Side-chain substitutions in a minibinder against a Bacteroidota peptidyl-prolyl cis-trans isomerase

The binder covered a surface of strands, short helices and loops on a peptidyl-prolyl cis-trans isomerase from Bacteroidota. Methionine, leucine, valine and phenylalanine side chains lay there among polar and charged groups. The binder was a three-helix protein of 76 residues. Nothing was tested at the bench, so all structures and effects on binding described here are computed predictions.

Target sequence: MIIAKDKVVSISYELKVNGELVDTAAAENPLEFLYGHGQLLQLFEDNLKGLAVGDSFEFMIPPKEGYGEVNDMAIVELPKDIFMVDGELQEDLLTIGNRLPMRDSEGNALDGTVVEVNESAVVMDFNHPLAGQDLFFTGNIVNVREASVEELSHGHVHGAGHAHEHKHENDNGGCGCGCH

Starting binder sequence: SAYIPLKPYFERQAARLAAELPAGEFAALEREMLERKAELRARRRELGEERFGYEMKVADVVFIRAAERRVEERRQ

Folding the sequences together gives this model.
């Protein structure tokens, strides 16, 4: 069975940027997705087309097809006072290279990277951490199966995660804590 | 898991920059940001949900930065 539209594909992979491992999925807990439905980057899916279980892959995604080019206008000076919590400057947060979880009052998350700390300001880079980077993927096809009629109608994979914590059936050894 | 709130800062900056720029210039920059967001929506499937969501949020930052630069240029 080969990778094509309407297949459910499981892969193991490593993502390297500048020779460093930045993301991975092991064969024991693979990435599972519905192929041909826009769930991953198009160029990523294109590189998997026609592969089968046991095949390996190796390819690069340039910034344009990945997380975009670096936008210099997304690098901004912020006054130090926004890093105050209860009247105290959070100096531990202001280490150069730190990635800070920031968000507005509506709960929208926006991570920024500390680039420079001045006397009155902090220079933050709001680009995606992988912006401007070549993404080097290597990995293996772990499984390929037909999607169910339900998976196709819903446009996503069933059973990959823990959808319900409050199951009332008998506990199984693999899910004895019930937290999934 | 402490979050640093940015909305109050960006709202204050937007209000200040709207007062410091001619209304037509501020509106033009805001239109550019809205056009960028429309372009991102049109490319949503190509970009994927993670990149789409991230770029939508960055567009607000870029708008504020562009308005700040315009104010600085006018002070010359």
């Amino acid at each position: 069975m080969i990778i094509a539209k309407d297949k459910v594909v499981s892969i193991s992979y490593e993502l390297k940027v500048n020779g460093e491992l930045v993301d991975t999925a092991a064969a024991e807990n693979p990435l599972e997705f519905l192929y041909g439905h826009g769930q991953l980057l198009q160029l990523f899916e294109d590189n998997l087309k026609g592969l089968a279980v046991g095949d390996s892959f190796e390819f690069m995604i340039p910034p344009k097809e990945g997380y975009g080019e670096v936008n210099d206008m997304a690098i901004v000076e912020l006054p130090k006072d926004i890093f105050m919590v209860d009247g105290e400057l959070q100096e531990d947060l202001l280490t150069i290279g730190n990635r800070l979880p920031m968000r507005d009052s509506e709960g929208n998350a926006l991570d920024g990277t500390v680039v420079e700390v001045n006397e009155s300001a902090v220079v933050m880079d709001f680009n995606h951490p992988l912006a401007g980077q070549d993404l080097f993927f290597t990995g293996n096809i772990v499984n390929v199966r037909e999607a169910s009629v339900e998976e196709l109608s819903h446009g996503h994979v069933h059973g990959a995660g823990h959808a319900h914590e409050h199951k009332h059936e008998n506990d199984n050894g693999g899910c004895g804590c019930g937290c999934h | 898991s402490a979050y640093i709130p940015l909305k109050p800062y960006f709202e204050r900056q937007a209000a200040r920059l709207a007062a410091e720029l001619p209304a037509g210039e501020f509106a033009a920059l805001e239109r550019e940001m809205l056009e960028r967001k429309a372009e991102l929506r049109a490319r949503r499937r190509e970009l994927g949900e993670e990149r789409f969501g991230y770029e939508m949020k960055v567009a607000d930052v870029v708008f504020i930065r562009a308005a700040e630069r315009r104010v600085e240029e006018r002070r010359q």

At the start, binder I4 and L6 formed backbone hydrogen bonds with the target strand carrying P101 and R103, and binder Y9, on the first helix, lay against target L78, P79 and I82. The binder's third helix reached target Y67, M73, V76, A109 and F126. Each round altered the best design so far, called the template, and was judged against it.

Round 1 tried A66->V, which left the predicted stability of the complex about the same. On the third helix, alanine had only grazed target M73, whereas the larger valine rested against it. This extra nonpolar contact brought no clear benefit, and the starting design remained the template.

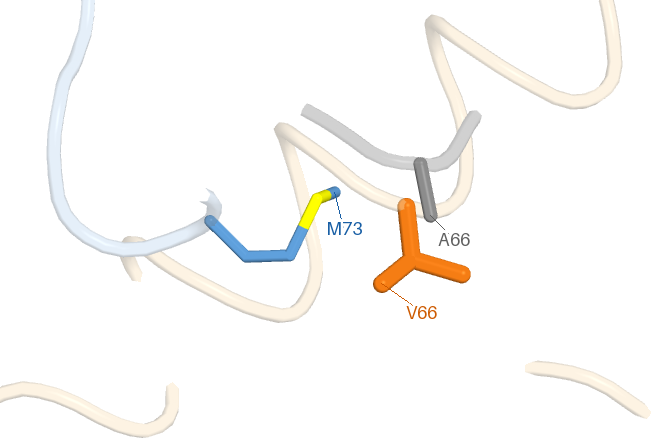
A66->V beside target M73, with the old side chain in gray, the new one in orange and target residues in blue. Throughout, dashed lines are the polar contacts of just the one model drawn; the text follows the consensus of the predictions, so the two can differ.

In round 2, E50->I/R65->P also made no appreciable difference to predicted stability and was set aside. Binder E50 had hydrogen-bonded to target Y67, while isoleucine instead met G178 and H180 in the target's tail. Proline kept the arginine's contacts with target M73 and V76. Proline usually strains a helix, so its apparent tolerance in the third helix deserves caution.

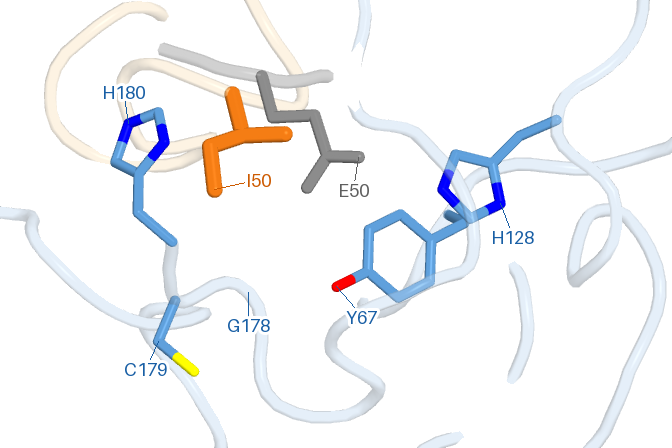
E50->I with target Y67, H128, G178 and H180.

Round 3 introduced P5->S, which was predicted to stabilize the complex. In the loop before the first helix, proline had brushed target R103, and serine touched target I82 and R103 just as lightly. The gains were nearby: binder L6 reached target L110, binder K7 met target S105, and binder Y9 met target V76, although binder Y54 left target L110. Removing the proline ring may have let the backbone settle more comfortably. This design became the template.

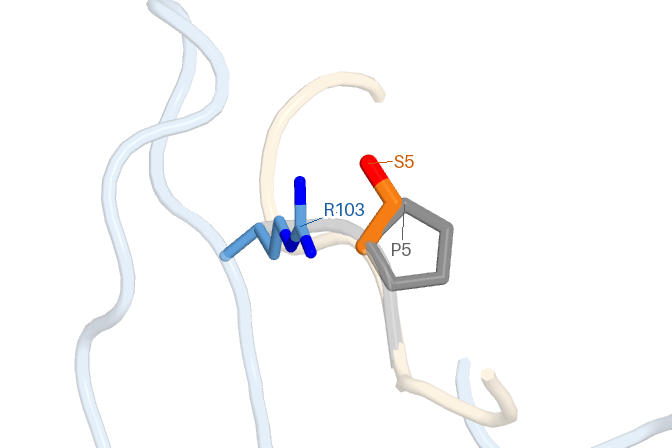
P5->S next to target R103.

The pair I4->K/V62->M, in round 4, was predicted to destabilize the complex and was dropped. Binder I4 had nestled among target I82, F83, L100 and M102. Of these, lysine retained only I82, and it also lost the backbone hydrogen bond to target P101. Methionine at binder position 62 added target N71 and A74 to the valine's contact with M73. A charge in a hydrophobic patch was the likelier problem, though neither substitution was tested alone.

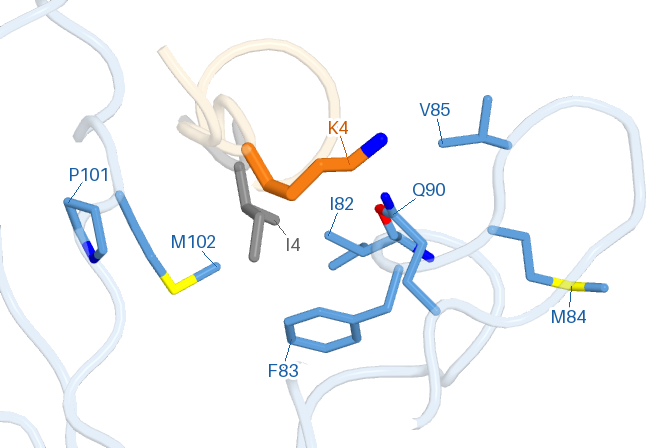
I4->K among target I82, F83, P101 and M102.

Round 5 combined F10->K/R69->G, and the predicted complex was less stable. On the first helix, lysine traded the phenylalanine's contact with target D104 for a hydrogen bond to target S105. On the third, glycine gave up the arginine's contact with target M73. Lost packing or glycine's low helix propensity could have been responsible, and neither substitution was kept.

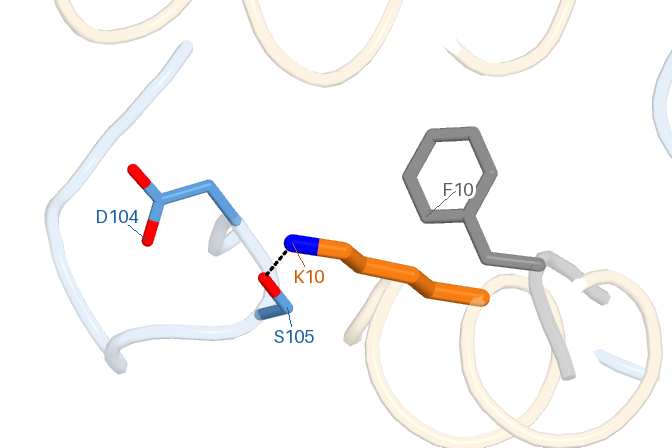
F10->K beside target D104 and S105.

With E50->D in round 6, predicted stability held level, and the template stayed. In this template, binder E50 lay against target Y67 and hydrogen-bonded to target H128. The shorter aspartate kept the charge and the hydrogen bond, suggesting that the Y67 contact it lost was dispensable.

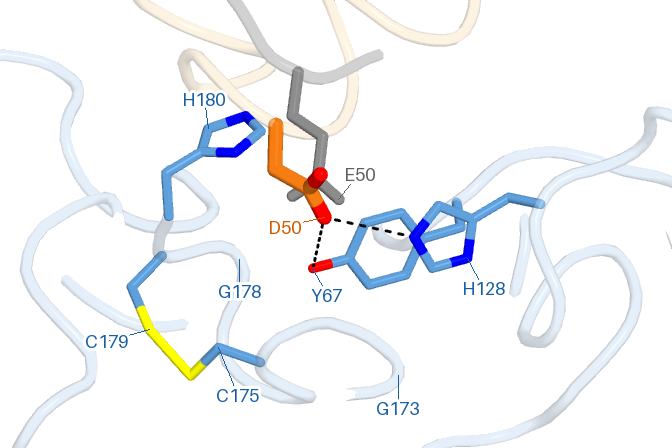
E50->D with target Y67, H128 and tail residues including H180.

Round 7 made F10->L/R51->N, which was predicted to destabilize the complex greatly. Binder F10 had touched target D104, while binder R51, on the third helix, had lain against target Y67 and hydrogen-bonded to the backbone of target K64. The variant could not be placed reliably on the target, so there were no new contacts to interpret. It was discarded without revealing which substitution mattered.

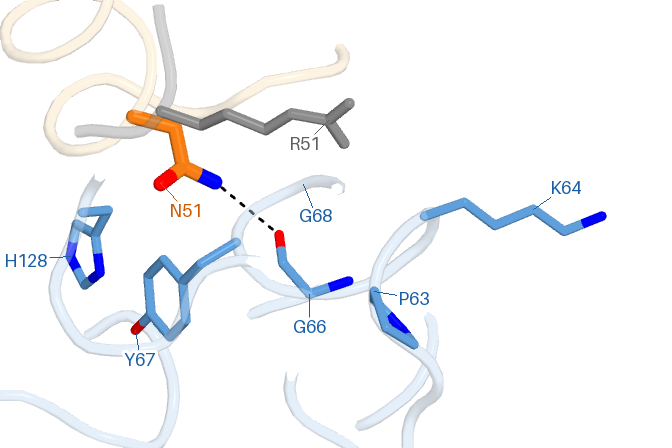
R51->N near target K64, G66, Y67 and H128.

In round 8, S5->E/R65->V was predicted to be roughly neutral and was not adopted. Glutamate formed a salt bridge with target R103, which serine had hardly reached, and valine preserved the arginine's contacts with target M73 and V76. However, binder L6 lost target L78 and L110, and binder Y9 lost target V76. The new charge pair may have been offset by looser packing.

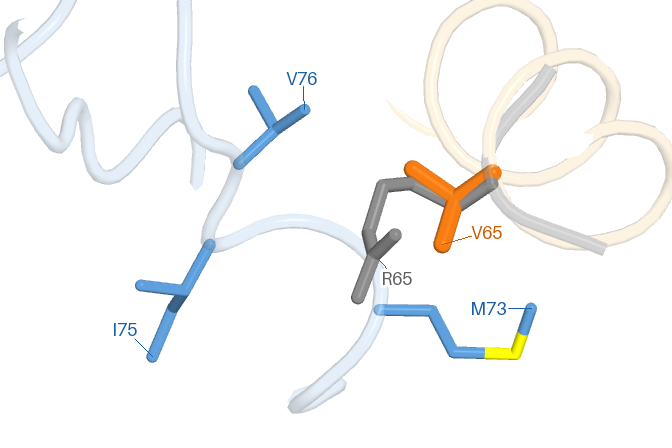
R65->V beside target M73, I75 and V76.

K7->R followed in round 9, with essentially no predicted effect on stability. Both side chains leaned on target S105 from the first helix, and arginine added a hydrogen bond to its backbone. Such a bond can be worth little when water competes for the same groups. The template kept its lysine.

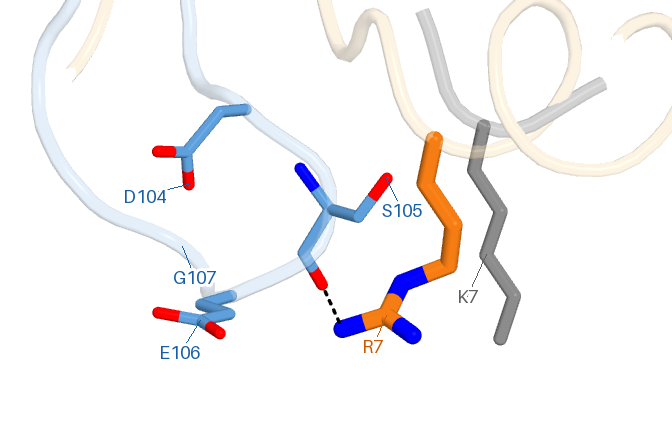
K7->R alongside target D104, S105, E106 and G107.

Round 10 tested I4->K/Y54->R, and predicted stability fell sharply. Lysine retained the backbone bond to target R103 but none of the isoleucine's hydrophobic packing. Binder Y54, on the third helix, had hydrogen-bonded to target R99 and touched target N127 and H128. Arginine bonded to the backbone of target D111 and F126 but brought its positive charge close to R99. Both lost packing and repulsion plausibly contributed, and the pair was rejected.

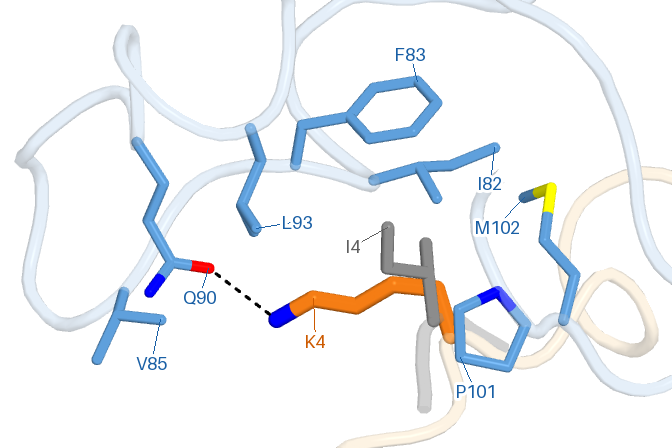
I4->K with target I82, F83, L93 and M102.

For R12->K/V58->E, in round 11, the prediction was a large destabilization, so the template stood. Binder R12, on the first helix, had formed a salt bridge with target D81, whereas lysine found no lasting partner. Binder V58, on the third, had lightly touched target A74 and F126, while glutamate only skimmed target N71. The broken salt bridge, a carboxylate near nonpolar surface, or both could explain the result.

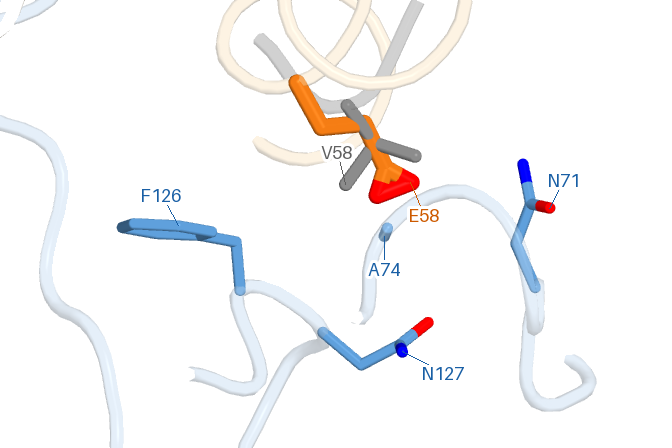
V58->E near target N71, A74, F126 and N127.

Round 12 paired S5->E/R65->M, which was predicted to destabilize the complex and was not retained. Glutamate again bridged to target R103, and methionine, like arginine, touched target M73 and V76. The variant differed from that of round 8 only at binder position 65, so methionine appeared less suitable than valine alongside E5. Their matching contacts did not explain why.

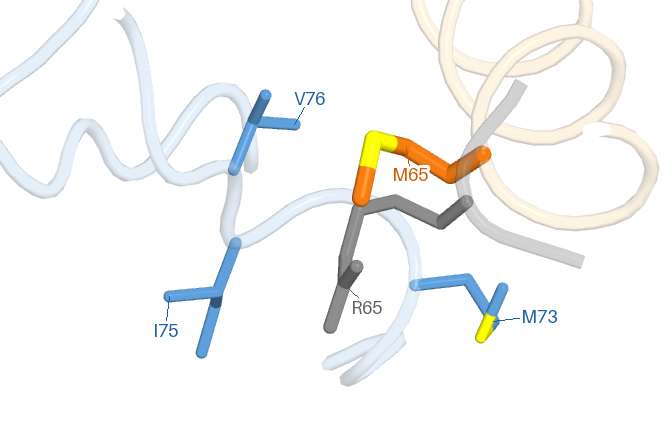
R65->M beside target M73, I75 and V76.

I4->Y, in round 13, produced a complex of about equal predicted stability. Tyrosine lost target I82 but kept target F83, L100 and M102, along with the backbone bonds to target P101 and R103. The patch seemed to accept an aromatic ring in place of a branched hydrocarbon. With nothing gained, isoleucine stayed.

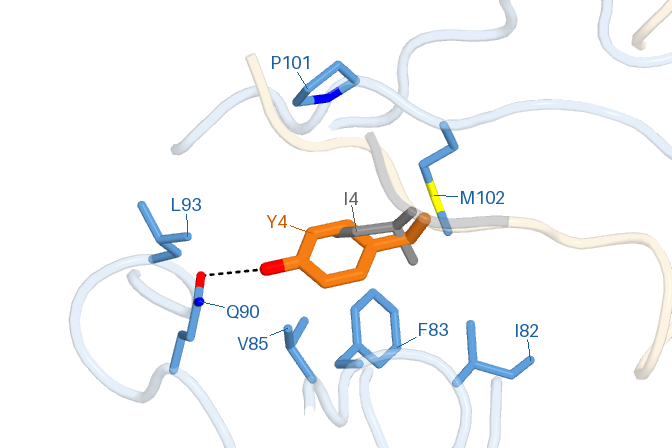
I4->Y among target I82, F83, P101 and M102.

Round 14 examined I4->Y/R51->H, and the complex was predicted to be destabilized. Tyrosine sat much as before, also reaching target L93. Histidine stayed against target Y67 but hydrogen-bonded to that residue's backbone, where arginine had bonded to the backbone of target K64. Because I4->Y alone was neutral, the comparison pointed to R51->H, perhaps through the loss of arginine's reach or charge. The template was unchanged.

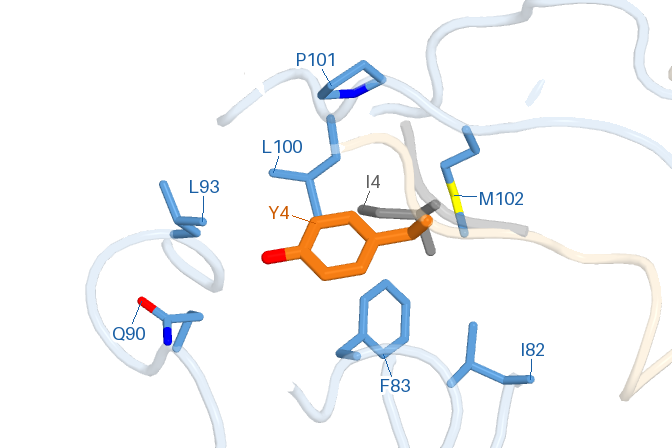
I4->Y with target F83, L93, L100 and M102.

In round 15, E50->R was predicted to destabilize the complex severely and was discarded. Arginine abandoned the glutamate's contacts with target Y67 and H128 for a salt bridge with E169 in the target's tail. Aspartate had been tolerated here, as had isoleucine within a pair, so losing the acid seemed an insufficient reason. A long, positive side chain may itself have been unsuitable, and pairing with a probably flexible tail may have offered little.

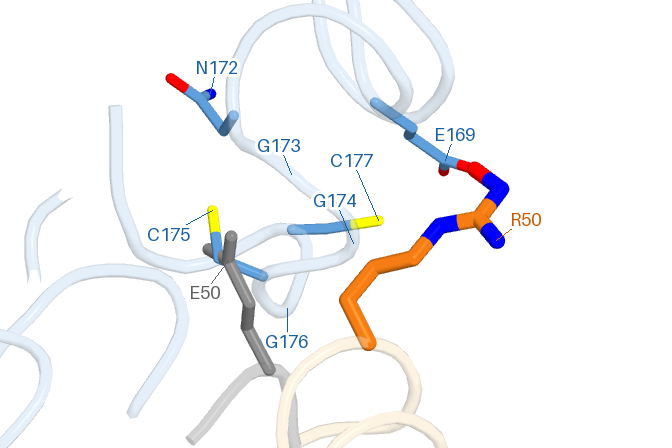
E50->R near target E169, N172 and C175.

Round 16 brought Y54->I, which lowered the predicted stability of the complex. Isoleucine still touched target H128 but lost the tyrosine's contact with target N127 and its hydrogen bond to target R99. Binder K57 also let go of target A109. Hydrophobicity alone apparently could not replace a long ring tipped with a hydroxyl, and the tyrosine was retained.

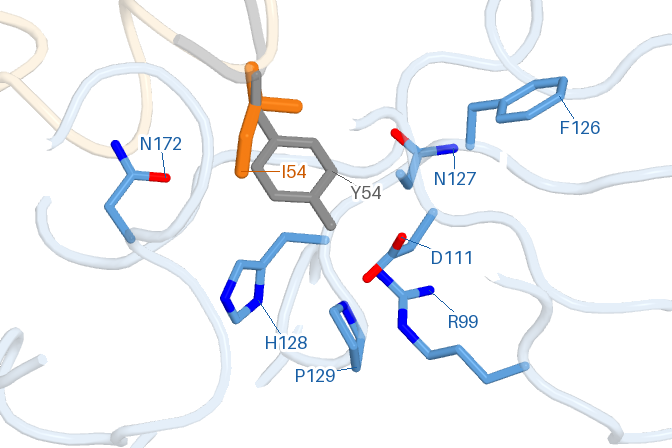
Y54->I with target R99, F126, N127 and H128.

Y9->I, in round 17, was predicted to destabilize the complex strongly and was rejected. Binder Y9 had spread across target V76, L78 and P79. No trustworthy bound arrangement emerged with isoleucine, leaving its contacts unknown. One reasonable inference is that a compact, branched side chain could not cover the surface that the flat ring had spanned.

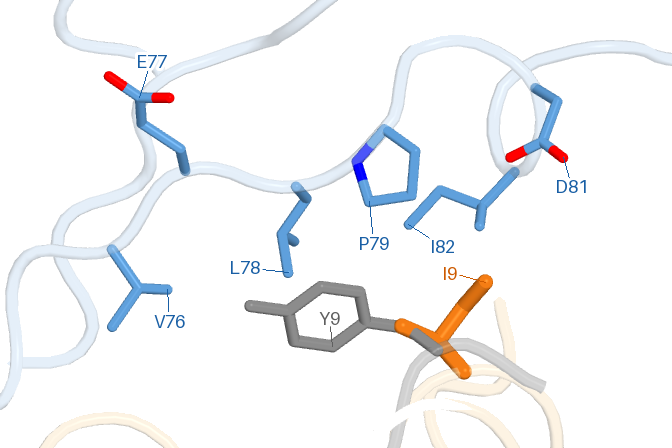
Y9->I beside target V76, L78, P79 and I82.

Round 18 applied Y3->H/K57->L, which was predicted to stabilize the complex greatly and became the template. In the binder's opening loop, histidine kept the tyrosine's contacts with target P101 and R103. On the third helix, lysine had touched target A109 and bonded to its backbone, whereas leucine settled against hydrophobic target L110 and F126. The whole binder shifted: its L6 met target D104, and its F10 and K37 met target S105. In exchange, binder I4 lost target L100 and the backbone bond to target P101, and binder L6 lost target L110. Leucine's nonpolar fit is an attractive explanation, but the two substitutions were never separated.

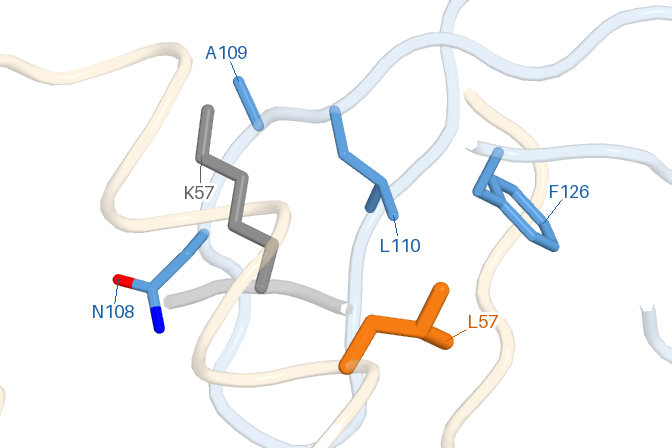
K57->L with target N108, A109, L110 and F126.

The best design overall carried Y3->H/P5->S/K57->L. It was predicted to form a far more stable complex than the starting binder, and its interface was modelled with confidence.

Final binder sequence: SAHISLKPYFERQAARLAAELPAGEFAALEREMLERKAELRARRRELGEERFGYEMLVADVVFIRAAERRVEERRQ

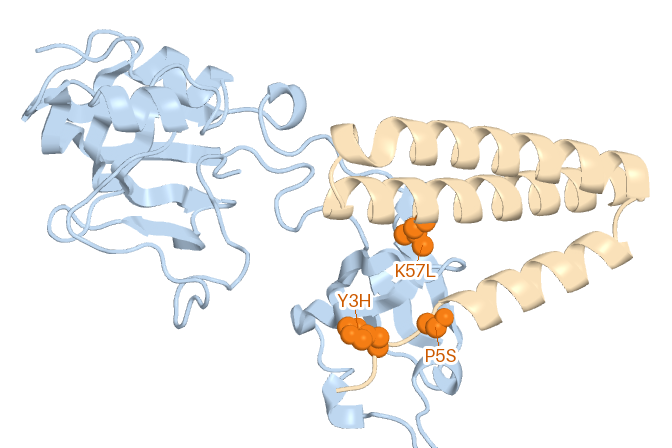
The final complex, with the target in pale blue, the binder in pale orange and side chains that differ from the start as orange spheres.

For this target, the predictions favored a binder that paired its backbone with target R103 and covered the nonpolar surface nearby. That meant isoleucine or tyrosine at binder position 4 against target F83 and M102, leucine at 6 against target M102 and F126, and tyrosine at 9 over target V76, L78 and P79. Serine was preferred to proline at binder position 5, and tyrosine to isoleucine at 54. Leucine at binder position 57, facing target L110 and F126, was favored together with histidine at 3. Polar contacts completed the final model, with binder R12 paired to target D81 and binder K37 and R41 to target E106.

The predictions argued against arginine at binder position 50 and isoleucine at 9 or 54. Less directly, through paired substitutions, they argued against lysine at binder position 4, replacing binder R51, methionine at 65, and the combinations R12->K/V58->E and F10->K/R69->G. These warnings arose before the binder shifted and may not all carry over. An added salt bridge or hydrogen bond was not in itself enough to improve predicted binding.